# Reading a nanobody interface, one mutant at a time

A helix-borne leucine sits at the heart of this binding site, offering a greasy side chain between two lysines. It belongs to the target, histidine triad nucleotide-binding protein 2, mitochondrial-like isoform X2, from Ditrysia. The binder is a 119-residue nanobody. Nothing here has been made or tested; structures and outcomes alike are computed.

Target sequence: MAAIDIEQTKYPYFGGKSPPQYIFEDEQCIVFEADEDRQAPVHFIVVPKKVLPRLSAATEEDERLLGHLLIVSRHVAKLKGISDSGFRVVMNEGKHGGQTVNQFHIQVFGGRQMYWPFG

Starting nanobody: QVQLQESGGGLVQAGGSLRLSCAASERLSSRVYVGWYRQAPGKEREFVATILLGGNTEYADSVKGRFTISRDNAKNTVYLQMNSLKPEDTAVYYCAAFISSDRRFYDYWGQGTQVTVSS

Modelled complex:
Amino acid sequence: MAAIDIEQTKYPYFGGKSPPQYIFEDEQCIVFEADEDRQAPVHFIVVPKKVLPRLSAATEEDERLLGHLLIVSRHVAKLKGISDSGFRVVMNEGKHGGQTVNQFHIQVFGGRQMYWPFG
Amino acid sequence: QVQLQESGGGLVQAGGSLRLSCAASERLSSRVYVGWYRQAPGKEREFVATILLGGNTEYADSVKGRFTISRDNAKNTVYLQMNSLKPEDTAVYYCAAFISSDRRFYDYWGQGTQVTVSS
């Protein structure tokens, strides 16, 4: 009975569940559309293939990876047509940061005016 | 180095249709993202449509429901079907290919094709 779920536990994205269809992938990360919790007309999620629980678990050895994730965010924003209008890049950390998934990821929002304060 | 050549532009009356083609000089892998942009006189180049990984498409709000982007890998060609054309669609239309390799991103652009929509 437990053996049937082994493949699902091998996908560490968002607690080991299989992610939706990818819209971008490279050797270091994947990108997919936000689903039922979409917060903007354009809302996508960038996840490193290296599994990190949160930003505070990263070390100096992750500097190039983290920088790459930001560059990928910029690139996918261009592919989604929101470079000129602008977009917001968000990383939630911990309870007060609003982190609801114990896996590091970057969220990108665009396609509408983003407002302040964000809370 | 990828070379892109657009074709299919021309003069058309409002309400009419055109199909733009973008032929690539070499086969485009699944990790090459292709899109259409346009530039009207005196304006900045703006996003029109993109094909992302897995066949996902994205459109500018101004063209949603009227334009359809598609890709024929066998012919190494990307298309933009433009229906219900309006005078404000008048522009030079550019095909673009966005390639990622070895942590670098490369943009390749065609020379453009003129679309003129008369009232």

Numbering runs sequentially along each chain, without an antibody scheme. That leucine is the target's L79, and the binder's Y33 (CDR1), T50 and L52 (CDR2), and F98 (CDR3) gather around it. The flanking target lysines, K78 and K80, form salt bridges with the binder's D107 and E58, respectively.

Each mutant changes the binder, and is built on and compared with the incumbent, the best design so far.

## 1. L53V+E58Q

What does L53V+E58Q do to the binder's predicted affinity for the target?

Prediction: Lowers it. In the incumbent's CDR2, L53 lies against the target's Y22, I23 and F24 and shares a backbone hydrogen bond with I23, while E58 pairs with the target's K80. Valine has less reach, and glutamine has no charge. The mutant cannot be placed reliably on the target, so the cause is uncertain. The start remains the incumbent.

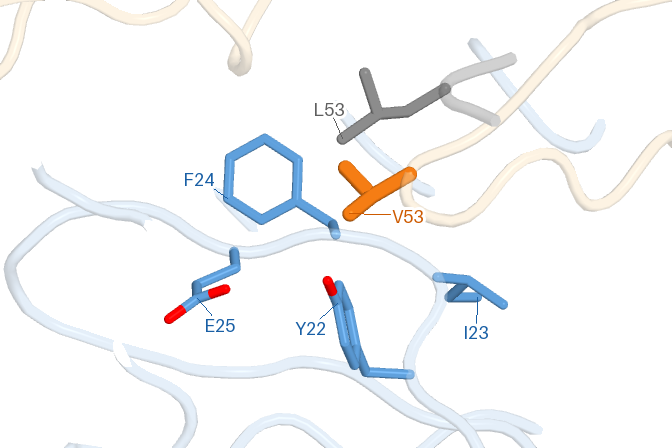
L53V beside target residues Y22, I23 and F24, with the old side chain gray, the new one orange and the target's residues blue. The close-ups each come from a single predicted structure, whose polar contacts are dashed; the description keeps to bonds found in a majority of the models.

## 2. G54A+R103K+D107A

Which tag fits G54A+R103K+D107A: better, worse or tie?

Prediction: Worse. G54 in CDR2 grazes the target's Q21 and Y22, and R103 in CDR3 hydrogen-bonds to the target's Q28 near the positive R64. Lysine keeps that like charge, while alanine at 107 cannot pair with the target's K78. The missing salt bridge is a plausible cost, though no dependable structure confirms it.

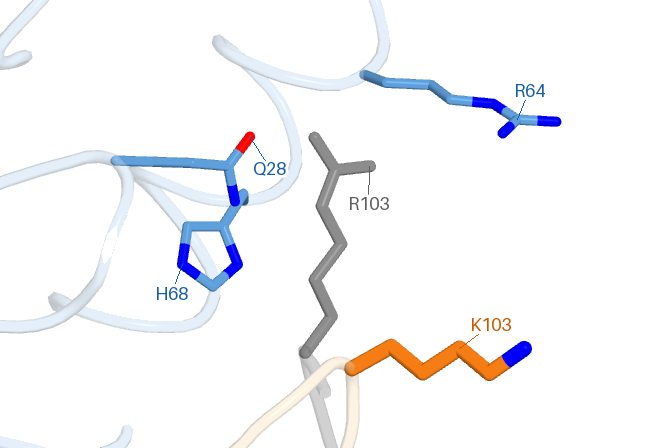
R103K overlaid on the incumbent's pose, with target residues Q28, R64 and H68.

## 3. Y33P+L52A+F105L

Up, down or flat: modelled binding after Y33P+L52A+F105L?

Prediction: Down. Y33 rests on the target's F24 and L79, and L52 on its I23, L79 and K80. F105 in CDR3 covers a target patch formed by F24 and the helical H68, I71, V72 and H75. All three side chains shrink and the mutant's placement is unclear, so no single change can take the blame.

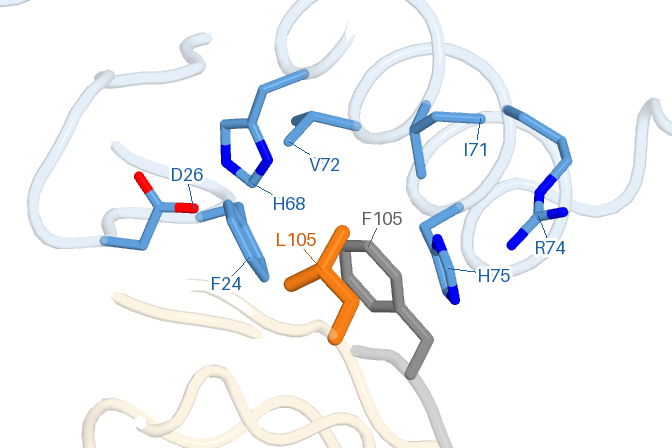
F105L among target residues F24, H68, I71, V72 and H75.

## 4. Y33F+N56D

How does Y33F+N56D affect the expected affinity?

Prediction: Lowers it. Phenylalanine keeps the ring of Y33 but drops its hydroxyl. N56 in CDR2 leans on the target's I23, where a charged aspartate might be less comfortable than a neutral amide. That is only an inference, since the new contacts are unresolved.

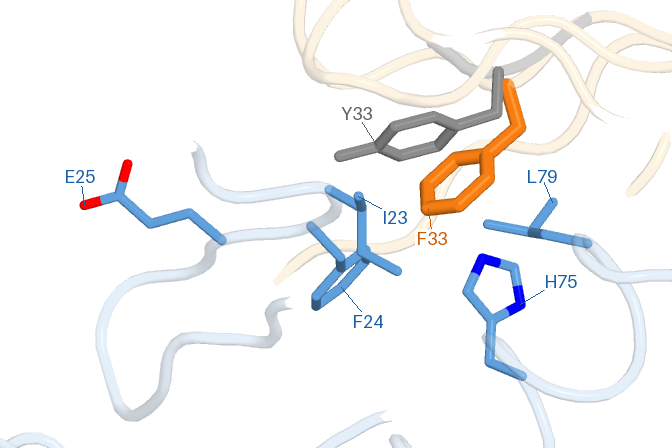
Y33F superimposed on the incumbent's pose, near target residues F24, E25 and L79.

## 5. L52V+S100I

Is L52V+S100I better, worse or a tie?

Prediction: Worse. The shorter valine may fall short of the target's I23, L79 and K80, which L52 reaches. S100 in CDR3 only brushes the target's F24, and isoleucine adds branched bulk there. Without a trustworthy arrangement for the mutant, either could be responsible.

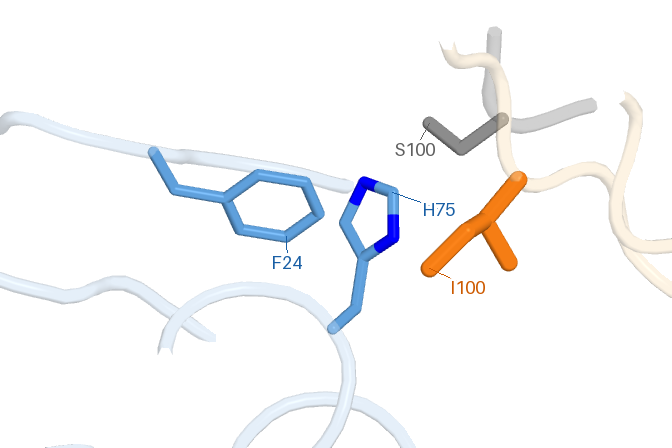
S100I overlaid on the incumbent's pose, with target residues F24 and H75.

## 6. R31S+L53V+F105W

Does computed binding go up, go down or stay flat after R31S+L53V+F105W?

Prediction: Down. R31 in CDR1 skims the target's acidic E25, D26 and E27, and serine gives up that complementary charge. Valine again shortens position 53, and tryptophan may be too large for the patch beneath F105. No clear binding geometry emerges to test these ideas.

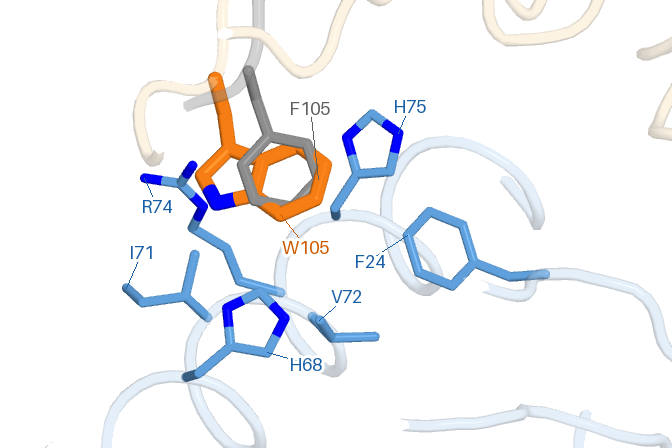
F105W among target residues F24, H68, I71, V72 and H75.

## 7. Y33F+F105L

What does Y33F+F105L do to predicted affinity?

Prediction: Lowers it. Both original rings touch the target's F24. The changes preserve hydrophobic character, but leucine lacks the broad, flat face that may suit the target's F24 and H75. The mutant's position is uncertain, and the lost hydroxyl could also contribute.

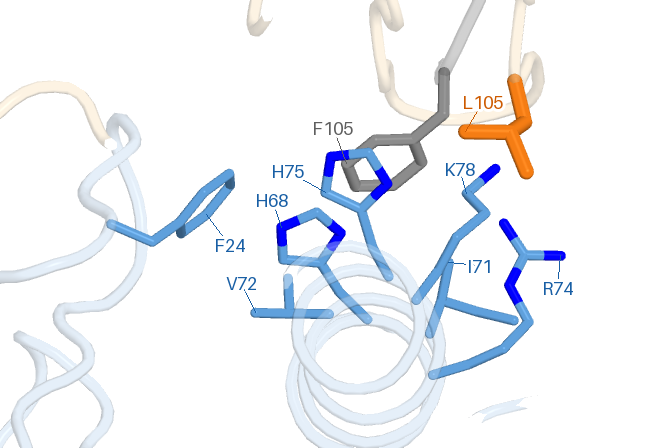
F105L set onto the incumbent's pose, near target residues F24, I71 and H75.

## 8. Y33L+F105E

Better, worse or tie: where does Y33L+F105E belong?

Prediction: Worse. Both aromatic rings next to the target's F24 disappear. Glutamate at 105 would also bring a charge against the target's I71 and V72, and stripping water from a carboxylate is generally costly. This reading rests on chemistry, as the complex cannot be modelled with confidence.

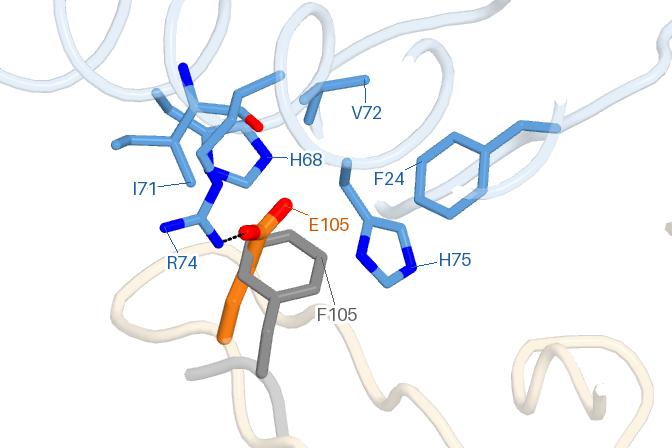
F105E beside target residues F24, I71, V72 and H75.

## 9. L52D+F105L

Up, down or flat: expected binding after L52D+F105L?

Prediction: Down. Aspartate puts a short, charged group where L52 meets the target's nonpolar I23 and L79, and position 105 again loses its ring. Two hydrophobic patches may suffer at once, although the mutant yields no reliable contacts to inspect.

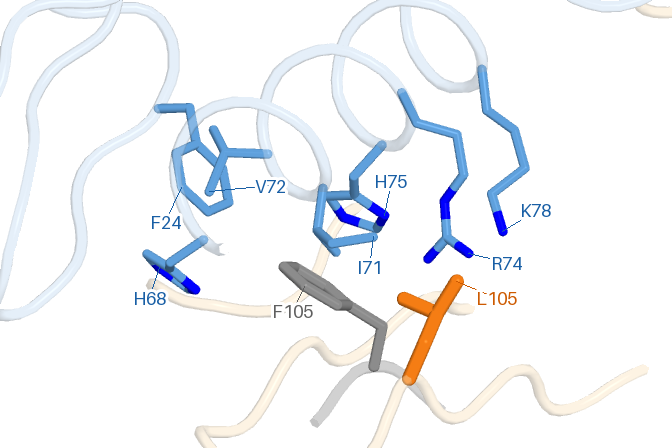
F105L overlaid on the incumbent's pose, with target residues F24, H68, V72 and H75.

## 10. R31H+L52N+F105I

How does R31H+L52N+F105I affect modelled affinity?

Prediction: Lowers it. Histidine at 31 offers little charge to the target's acidic stretch, asparagine at 52 is polar beside the target's L79, and isoleucine cannot reproduce the ring of F105. Each is a possible cost, but how this mutant sits remains unsettled.

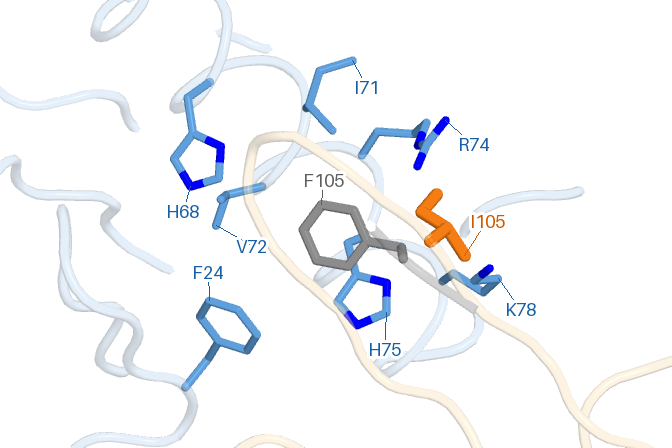
F105I superimposed on the incumbent's pose, near target residues F24, I71 and H75.

## 11. R31E+Y33T+S100A

Which tag fits R31E+Y33T+S100A: better, worse or tie?

Prediction: Worse. Glutamate at 31 would face the target's E25, D26 and E27, which suggests repulsion. The other changes trim side chains near the target's F24. With no convincing placement, the charge argument stays a hypothesis.

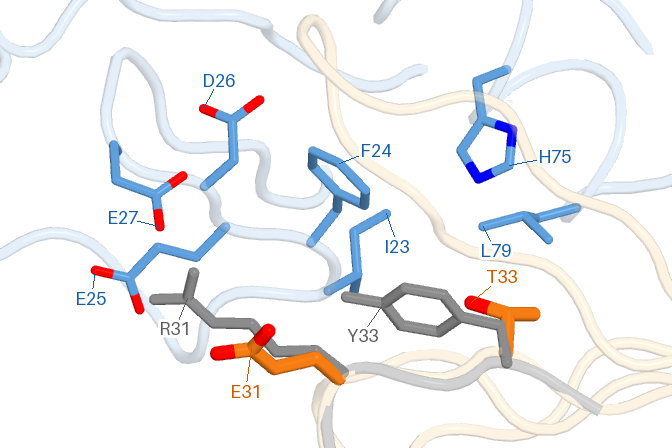
Y33T and R31E set onto the incumbent's pose, with target residues F24, E25, D26, E27 and L79.

## 12. T50F+F98L+F105S

Is predicted binding up, down or flat after T50F+F98L+F105S?

Prediction: Down. T50 touches the target's L79 and hydrogen-bonds to its backbone, a role that bulky phenylalanine seems ill suited to. F98, against the target's K78 and L79, loses its ring, as does F105. The new contacts cannot be established, and the start is still the incumbent.

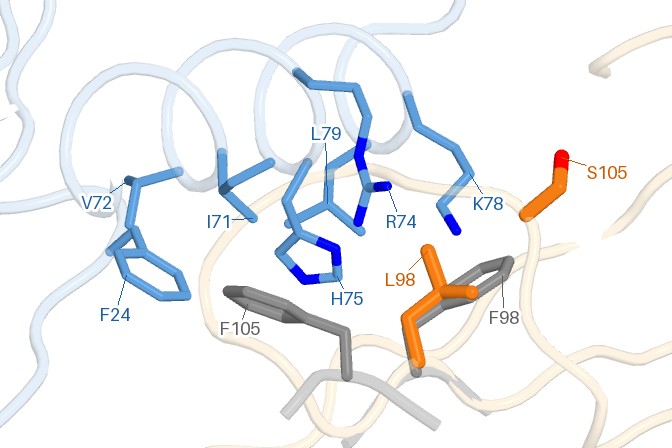
F105S and F98L overlaid on the incumbent's pose, near target residues F24, H75, K78 and L79.

## 13. S101E+R103G

What does S101E+R103G do to computed affinity?

Prediction: Raises it. R103 hydrogen-bonds to the target's Q28 but holds a positive charge close to its R64. Glycine gives up both and merely grazes the target's H68, so relief from repulsion may outweigh the lost bond. Position 101 makes no lasting contact before or after, so the contacts cannot explain any share it has. Both CDR3 changes carry forward in the new incumbent.

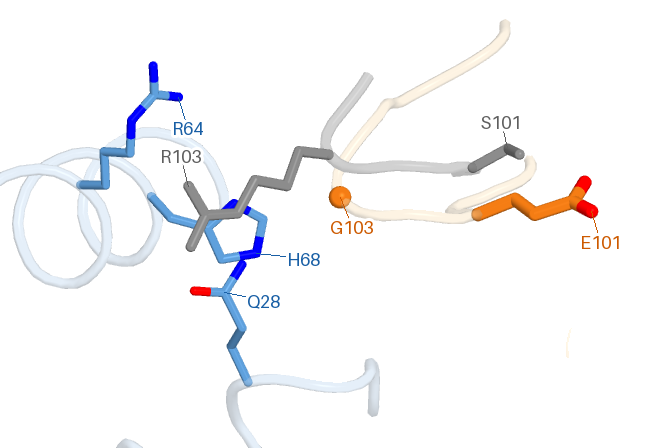
R103G and S101E with target residues Q28, R64 and H68.

## 14. Y33P+E58S+S100K

Is Y33P+E58S+S100K better, worse or a tie?

Prediction: Better, by a wide margin. In the incumbent, S100 rests on the target's F24; K100 instead lies against the target's D26 and forms a salt bridge with it. S58 trades the salt bridge with the target's K80 for a hydrogen bond and removes a negative charge near the target's E33. The binder's N56 gains hydrogen bonds to both E33 and K80.

There are losses too. P33 keeps the target's L79 but gives up tyrosine's contact with F24 and the hydrogen bond it makes to the E25 backbone in the incumbent. The binder's L53 loses its backbone bond to I23, and F105 lets go of the target's H68 and V72. Better charge matching plausibly outweighs all this, though no change is isolated. This mutant becomes the incumbent.

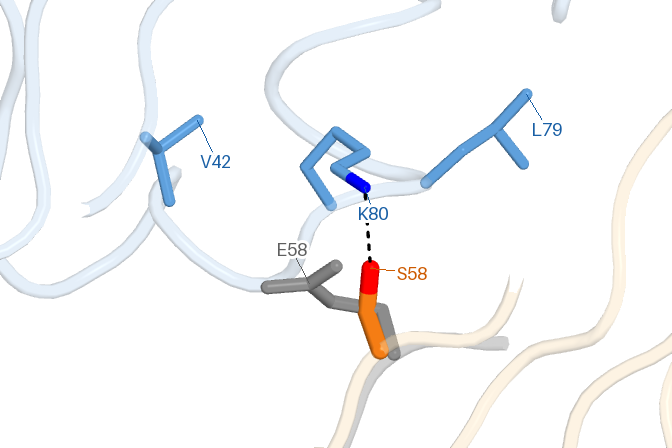
E58S beside target residues V42, L79 and K80.

## 15. S58E+K100H

Up, down or flat: modelled binding after S58E+K100H?

Prediction: Down. E58 regains the salt bridge with the target's K80, along with the like charge near E33. H100 touches the target's F24 and D26, but holds D26 by a hydrogen bond in place of lysine's salt bridge. The result suggests that a charge must be judged against all its neighbours. Neither change is kept.

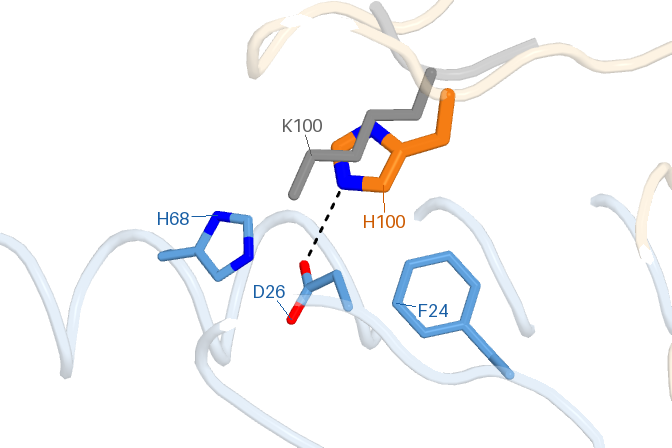
K100H with target residues F24, D26 and H68.

## 16. L53I+G54A+N56P

How does L53I+G54A+N56P affect the expected affinity?

Prediction: Lowers it sharply. L53 sits snugly on the target's Y22, I23 and F24, whereas the differently branched I53 hardly reaches them. A54, like glycine, only brushes the target's Q21 and Y22. P56 stays on I23 but loses the hydrogen bonds to the target's E33 and K80. Looser packing and lost bonds probably both matter, and the incumbent stands.

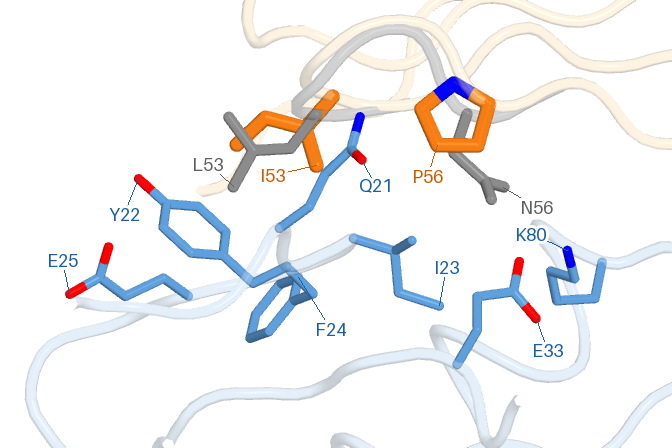
L53I and N56P near target residues Y22, I23, F24, E33 and K80.

## 17. N56R+S58L

Which tag fits N56R+S58L: better, worse or tie?

Prediction: Far worse. N56 and S58 both hydrogen-bond to the target's K80, and N56 also bonds to its E33. Arginine would bring a long, positive side chain near that lysine, and leucine has no hydroxyl to offer. The polar network likely breaks, though no credible bound structure shows it. The incumbent is unchanged.

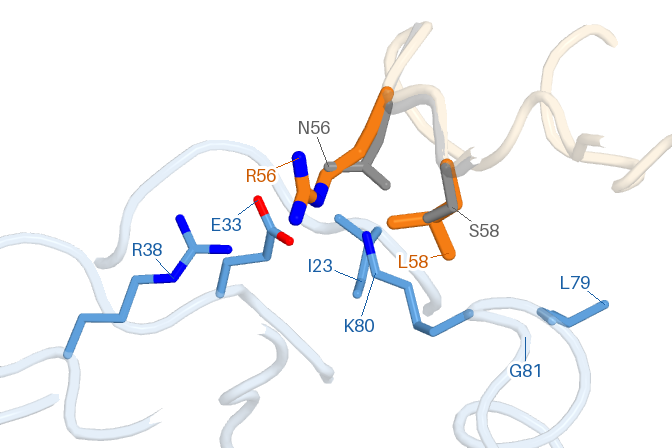
N56R and S58L overlaid on the incumbent's pose, with target residues I23, E33, R38 and K80.

## What this target wants

The best design overall is mutant 14, which carries Y33P+E58S+S100K+S101E+R103G and is predicted to bind far better than the start.

Final nanobody: QVQLQESGGGLVQAGGSLRLSCAASERLSSRVPVGWYRQAPGKEREFVATILLGGNTSYADSVKGRFTISRDNAKNTVYLQMNSLKPEDTAVYYCAAFIKEDGRFYDYWGQGTQVTVSS

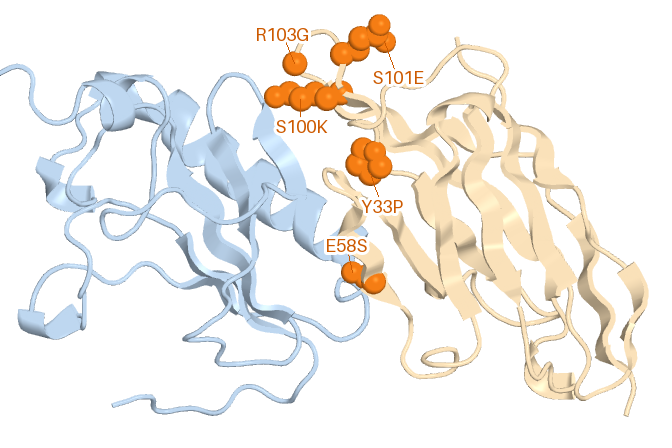
The whole final complex, with the target pale blue, the binder pale orange and the side chains that differ from the start as orange spheres.

The predictions favor a hydrophobic centre. The binder's P33, T50, L52 and F98 surround the target's L79, with T50 bonding to its backbone, and the framework's F47 covers the target's K80 and G81. They also favor leucine at 53, against the target's Y22 to F24, and phenylalanine at 105, against its F24, I71 and H75. Every mutant altering 52, 53 or 105 fares worse, though always alongside other changes. Position 33 can do without an aromatic ring, at least in the final combination.

Around that centre, the predictions favor matched charges: the binder's R31, K100 and D107 pair with the target's E25, D26 and K78, respectively. Where the target's E33 and K80 present opposite charges together, small neutral hydrogen-bonding residues, N56 and S58, come out ahead. The predictions argue against polar or charged replacements at 52 and 105, bulk at 56 and 58, proline at 56, and like charges beside the target's E33 or R64.